The target is a DUF4864 domain-containing protein from Rhodobacterales.

Target sequence: MALCAGPAMAEPVCEMRGAEAYDVLEASKAEFLKGDFETFADKASAVMGSGRDSLDEPIAQLAGLFPEGFESCQTVLQRKEPGGMVQEVTTFNIKANDFPMSLYLAAMPIRGEWQIVHLNFDTSVTKVLDTLR

Starting minibinder sequence: SKAMQDIEFMIKILEQSSLPRGKRALRLLEELRKNPERVERNAELQVEMVRAAIKGDEEAFERAYREIKRN

Predicted complex (target, then binder):
């Protein structure tokens, strides 16, 4: 149907049911959703120091199996901590009710700039949920 | 090896998914894992089979599955 992106996209990248969208998290989820896993890794690990290189092999494996990314995603949990950290767990579907990948992201303001400070992804949503702080 | 790392990753994907041909693919990959030379020989076909299972491309799946069985 319509291929034109509207001039104002107010909707979050994934289904969130009213949760507040954080630009740094939305940007990373968008890349993961469309299967641009190298850009995802660049954006999500910008402040992780040498941690970016450790993602090379897992990212290559994801790209080999999901070259067109996923069909949909849902952020199933968002937690805002009193200290300013926001944590999200997002599941990614290839079909309804079949989500072979889950993503944990945490972000917080550092010197006035929102940055992703922690990430994890796994096929098991339970293992991703265990990352919650 | 890269092929052995890839087969382990594909097995994890299949174990956590309910794809229509996922169990057949899983059983074949588990058998292949026992023979690293066969895994190396079929490295690209193994990825093609699992990618087809993920996409729901039945013809591509069956073609790759049969080729692996011959090798």
């Amino acid at each position: 149907m319509a291929l034109c992106a509207g001039p104002a996209m107010a909707e979050p990248v994934c289904e969130m049911r009213g949760a507040e969208a954080y630009d740094v998290l939305e940007a990373s989820k968008a890349e993961f959703l469309k299967g641009d896993f190298e850009t995802f890794a660049d954006k999500a690990s910008a402040v992780m120091g040498s941690g970016r290189d450790s993602l090379d092999e897992p990212i290559a494996q994801l790209a080999g199996l999901f070259p067109e990314g996923f069909e949909s995603c849902q952020t199933v949990l968002q937690r805002k901590e009193p200290g300013g950290m926001v944590q999200e767990v997002t599941t990614f579907n290839i079909k309804a009710n079949d989500f072979p990948m889950s993503l944990y992201l945490a972000a917080m303001p550092i010197r006035g700039e929102w940055q992703i400070v922690h990430l994890n992804f796994d096929t098991s949503v339970t293992k991703v949920l265990d990352t919650l702080r | 090896s890269k092929a052995m790392q890839d087969i382990e990753f594909m097995i994890k994907i299949l174990e956590q998914s309910s794809l229509p041909r996922g169990k057949r693919a899983l059983r074949l990959l588990e058998e292949l894992r026992k023979n690293p030379e066969r895994v190396e020989r079929n490295a690209e076909l193994q990825v093609e089979m699992v990618r087809a299972a993920i996409k729901g491309d039945e013809e591509a799946f069956e073609r790759a599955y049969r080729e692996i069985k011959r090798n």

Every structure and outcome here is a prediction model's estimate, presumably a reasonable one, and none is a measurement.

## Round 1: Phe9

What happens when the binder's Phe9, on helix 1, becomes Asn? The variant underperforms the starting design in silico. The ring rests against the target's Gln61 and Leu65, whereas with Asn the model cannot place the binder reliably. A small amide probably covers this surface poorly.

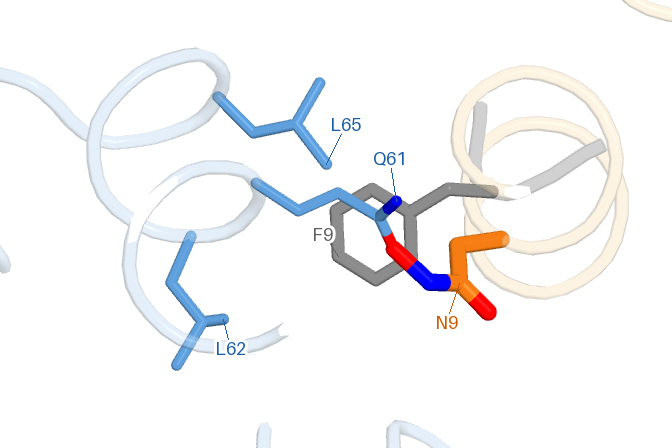
Phe9 to Asn, with the old side chain in gray, the new one in orange and the target's Gln61, Leu62 and Leu65 in blue. Dashes in these pictures mark polar contacts in a single prediction; the text follows the consensus of the predictions, so the two can differ.

## Round 2: Arg51

How does Arg51 to Ile, on helix 3, fare? It comes out behind in the prediction. Arg51 hydrogen-bonds to the backbone of the target's Gly64 and lies against Pro67. An Ile side chain cannot donate that bond, which may be why the binder's placement becomes uncertain.

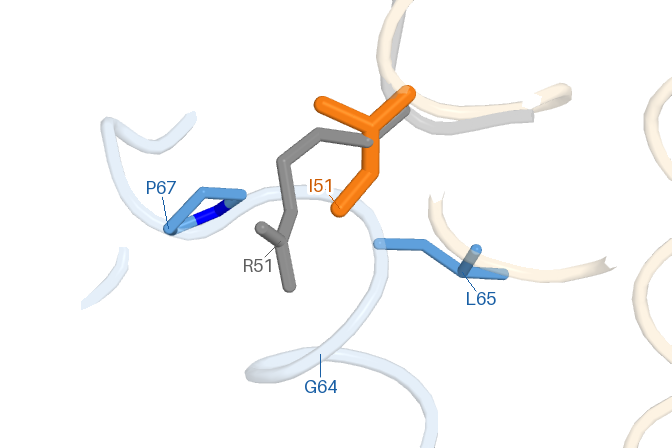
Arg51 to Ile, beside the target's Gly64, Leu65 and Pro67.

## Round 3: Ile54

What does Ile54 to Lys, also on helix 3, do? By the model, it makes the design less likely to bind. Ile54 nestles against the target's Leu65, Phe66 and Ile94, while Lys yields no dependable complex. A charge is probably costly among these nonpolar side chains.

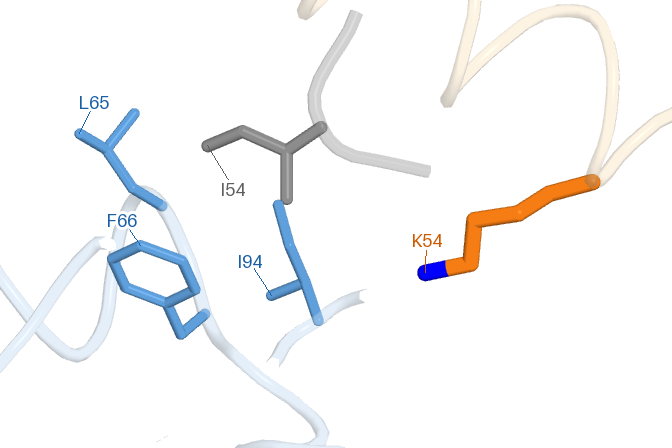
Ile54 to Lys, laid onto the earlier design's pose, with the target's Leu65, Phe66 and Ile94.

## Round 4: Ile54

And Ile54 to Met? This swap underperforms in silico too. The contacts with the target's Leu65, Phe66 and Ile94 give way to an uncertain arrangement. Met is nonpolar but flexible and unbranched, so shape seems to matter here. The starting sequence remains the working design.

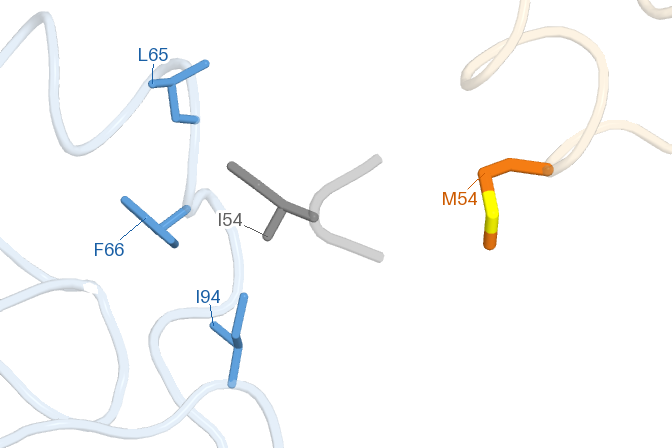
Ile54 to Met, laid onto the earlier design's pose, with the target's Leu65, Phe66 and Ile94.

## Round 5: Phe9

What follows from Phe9 to Asp? It is predicted to destabilize the complex and is dropped. Without the ring on the target's Gln61 and Leu65, no convincing binding mode emerges. Like Asn, Asp is presumably too short and polar to replace that packing.

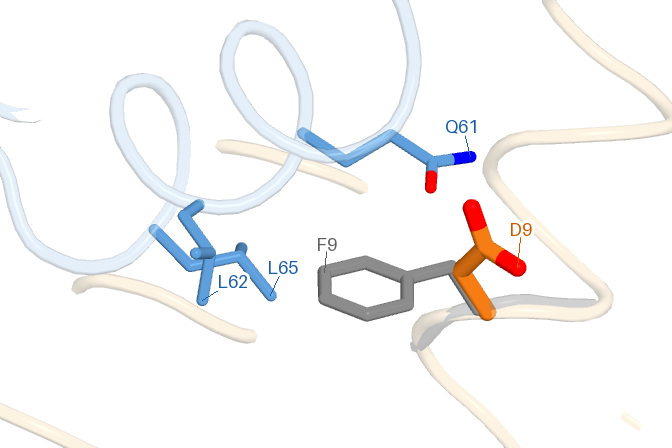
Phe9 to Asp, laid onto the earlier design's pose, with the target's Gln61, Leu62 and Leu65.

## Round 6: Ala53

How does Ala53 to Val, on helix 3, compare? It comes out far ahead in the prediction and joins the working design. Ala53 has no consistent contact with the target, but Val reaches the target's Phe99.

Elsewhere, the binder's Gln16 now meets the target's Pro100, its Ser17 hydrogen-bonds to the target's Asp98, and its Leu19 also leans on Phe99. The added methyl groups plausibly complete a nonpolar seat for that ring, helping the surrounding target loop settle against the binder.

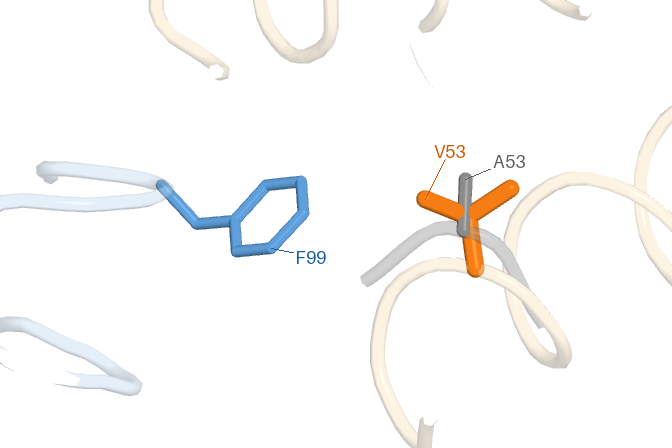
Ala53 to Val, beside the target's Phe99.

## Round 7: Phe9

With Val53 in place, what does Phe9 to Ile do? The variant falls far behind the working design in the prediction. Phe9 now spans the target's Gln61, Leu62, Leu65 and Met101, while Ile leaves the docking unresolved. Nonpolar character alone apparently cannot replace a broad, flat ring.

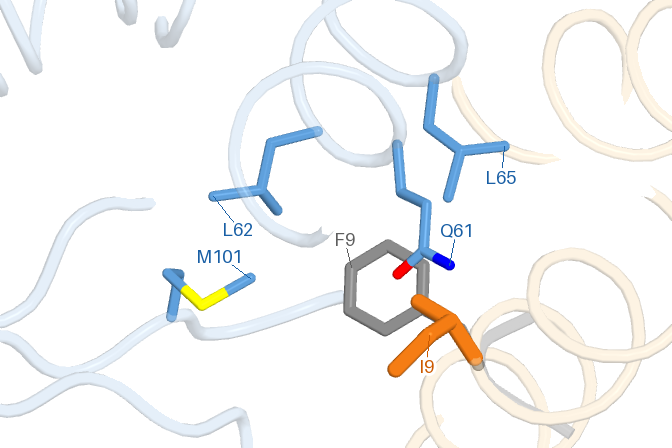
Phe9 to Ile, with the target's Gln61, Leu62, Leu65 and Met101.

## Round 8: Gln16

What comes of Gln16 to Glu, on helix 1? It underperforms in silico and is set aside. The side chain trades the target's Pro100 for Thr123, and the binder's Ile13, Ser17 and Leu19 all lose touch with the target's Phe99. Since the shape hardly changes, the new charge may be what disturbs the fit against this loop.

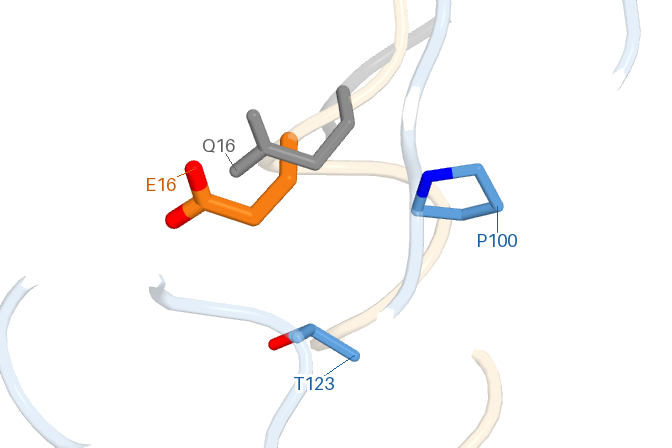
Gln16 to Glu, with the target's Pro100 and Thr123.

## Round 9: Ile13

How about Ile13 to Arg, on helix 1? This variant is far less likely to bind, by the model. Ile13 sits against the target's Phe66, Phe99 and Thr123, and with Arg no trustworthy pose remains. A long, charged side chain probably fits badly in this largely aromatic space, and Ile stays.

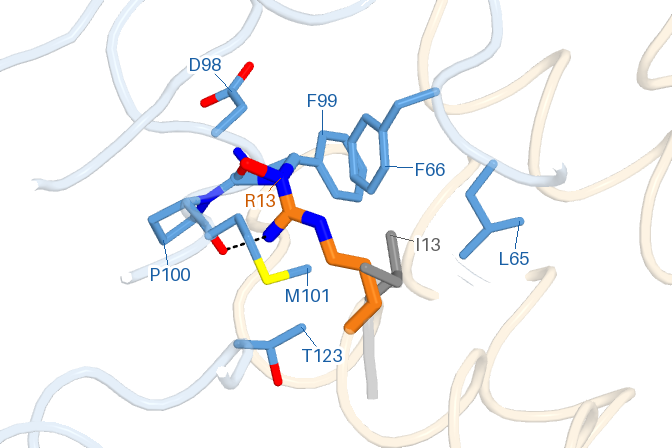
Ile13 to Arg, with the target's Leu65, Phe66, Asp98, Phe99, Pro100, Met101 and Thr123.

## Round 10: Ile54

Where does Ile54 to Val land? It comes out behind the working design in the prediction. Val keeps the contacts with the target's Phe66 and Phe99 but no longer reaches Leu65. Taken with Lys and Met, this suggests that the site suits both the length and the branching of Ile.

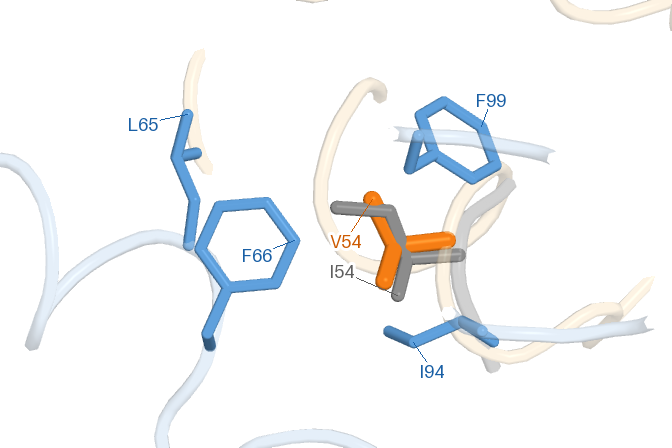
Ile54 to Val, with the target's Leu65, Phe66, Ile94 and Phe99.

## Round 11: Met10

What is the effect of Met10 to Trp, on helix 1? The swap is predicted to destabilize the complex greatly and is not kept. Met touches the target's Leu65, and Trp touches Gln61 as well. The binder's Asp6 also ceases to sit near the like charge of the target's Glu57. These changes look harmless or helpful, so the contacts do not explain the result.

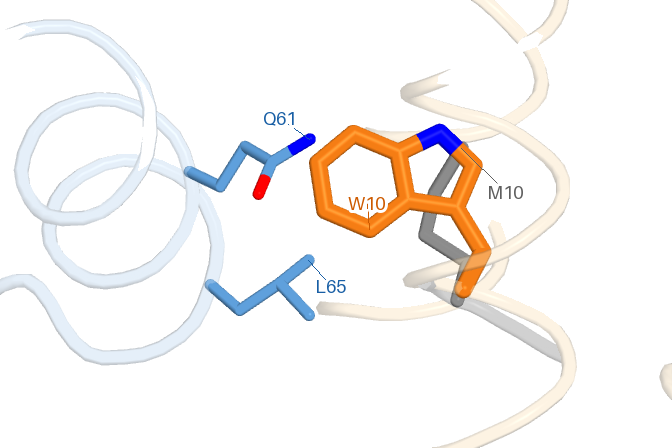
Met10 to Trp, with the target's Gln61 and Leu65.

## Round 12: Met10

And Met10 to Val? It underperforms in silico, so Met stays. Both side chains contact the target's Leu65, leaving no obvious cause. Perhaps flexible Met molds to this spot better than either short Val or bulky Trp.

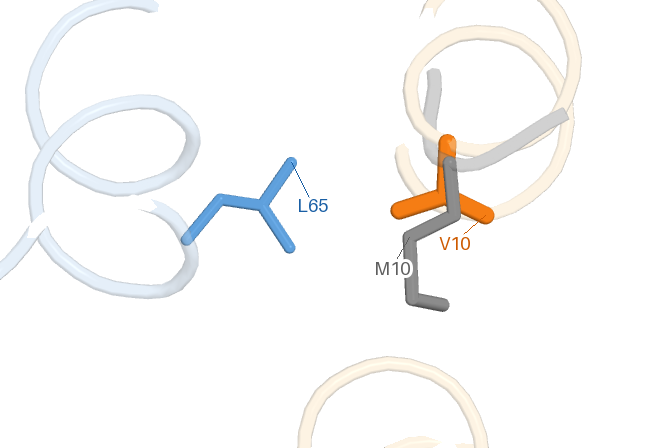
Met10 to Val, beside the target's Leu65.

## Round 13: Phe9

How does Phe9 to Leu fare? By the model, it is much less likely to bind than the working design. Leu holds on to the target's Gln61 and Leu65 but misses Leu62 and Met101, and the binder's Ile54 loses its contact with Leu65. The ring's full reach seems to be what every replacement lacks.

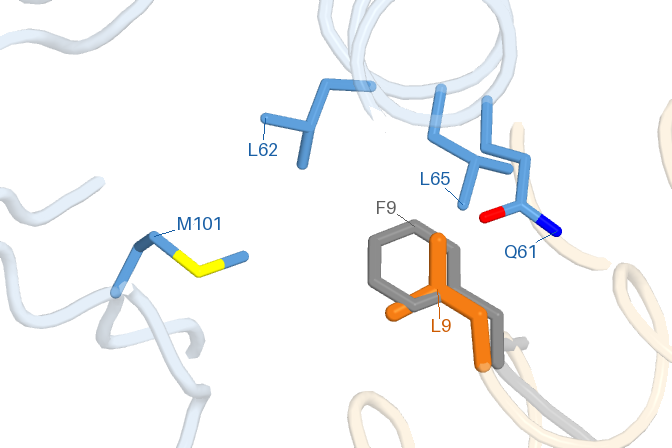
Phe9 to Leu, with the target's Gln61, Leu62, Leu65 and Met101.

## Round 14: Ile13

What happens with Ile13 to Val? It outperforms the working design in silico and is carried forward. Val keeps the target's Phe66 and Phe99 and exchanges Thr123 for Leu65, although the binder's Ser17 loses its hydrogen bond to the target's Asp98. A compact nonpolar side chain may settle more easily among the rings, which would also fit the result for Arg.

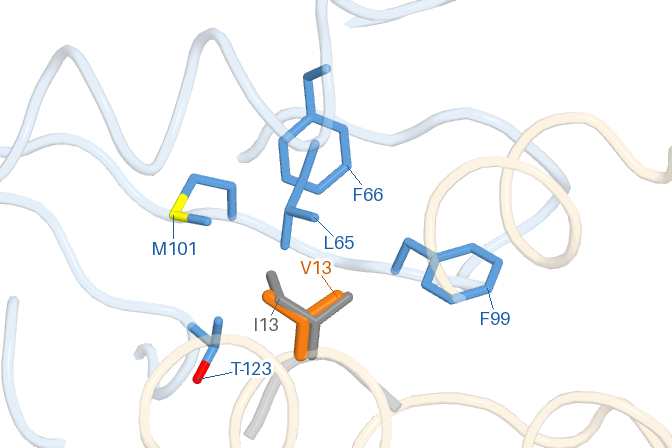
Ile13 to Val, with the target's Leu65, Phe66, Phe99, Met101 and Thr123.

## Round 15: Gln5

What does Gln5 to Arg, early in helix 1, do? It is predicted to stabilize the complex and enters the working design. Gln5 makes a backbone hydrogen bond with the target's Gln61, whereas Arg lies along the target's Glu57 and forms a salt bridge with it. Pairing with this acidic residue probably accounts for the gain.

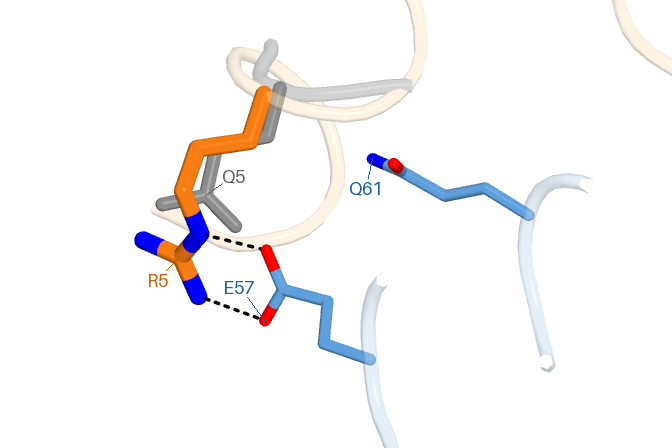
Gln5 to Arg, with the target's Glu57 and Gln61.

## Round 16: Arg51

How does Arg51 to Glu compare? It comes out far behind in the prediction, and Arg stays. Glu still rests on the target's Pro67, but the hydrogen bond to the backbone of Gly64 is gone. Neither Glu nor Ile has a side chain that can donate to a backbone carbonyl, which suggests that this bond matters.

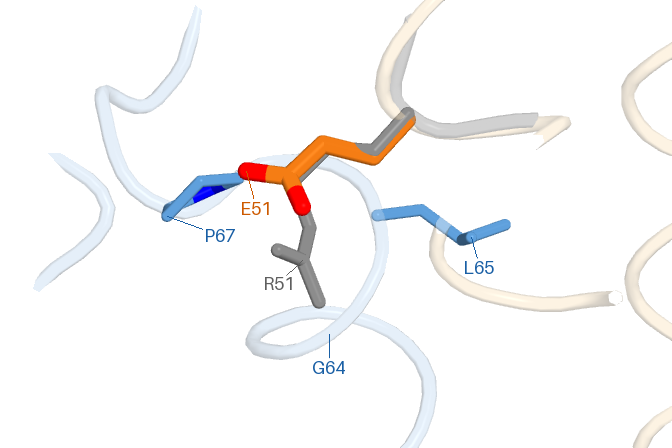
Arg51 to Glu, with the target's Gly64, Leu65 and Pro67.

## What the predictions favor

The best design overall combines Ala53 to Val, Ile13 to Val and Gln5 to Arg. It far outperforms the start in silico, and its interface is modelled with confidence.

Final sequence: SKAMRDIEFMIKVLEQSSLPRGKRALRLLEELRKNPERVERNAELQVEMVRAVIKGDEEAFERAYREIKRN

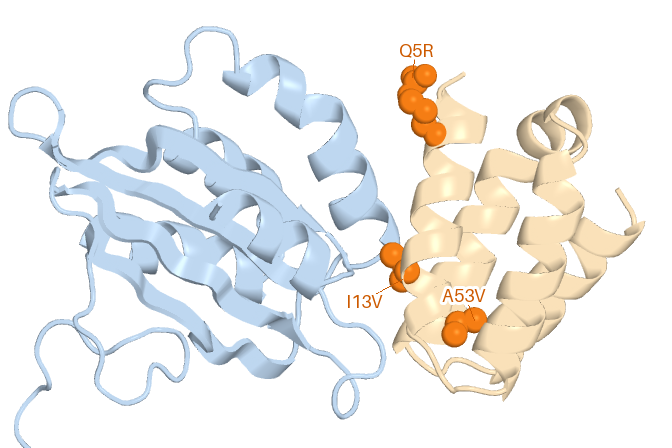
The whole final complex, with the target in pale blue, the binder in pale orange and the side chains that differ from the start as orange spheres.

The predictions favor a closely fitted nonpolar core over the target's Leu65, Phe66 and Phe99. On the binder's helix 1, that means an aromatic Phe at position 9, a flexible Met at 10 and a compact Val at 13. On helix 3, it means Val at 53 to reach the target's Phe99 and Ile at 54 to span the patch. The binder's Val50 and Leu19 also touch this patch, though neither is varied.

Around the core, the model prefers Arg at binder position 5 to pair with the target's Glu57, Arg at 51 to donate a hydrogen bond to the target's Gly64 backbone, and neutral Gln at 16 beside the target's Pro100.

The predictions argue against polar or charged side chains at binder positions 9, 13 and 54, against Glu at 16, and against Glu or Ile at 51. Even nonpolar swaps fall behind when their size or shape seems not to suit the site: Leu or Ile at 9, Trp or Val at 10, and Met or Val at 54.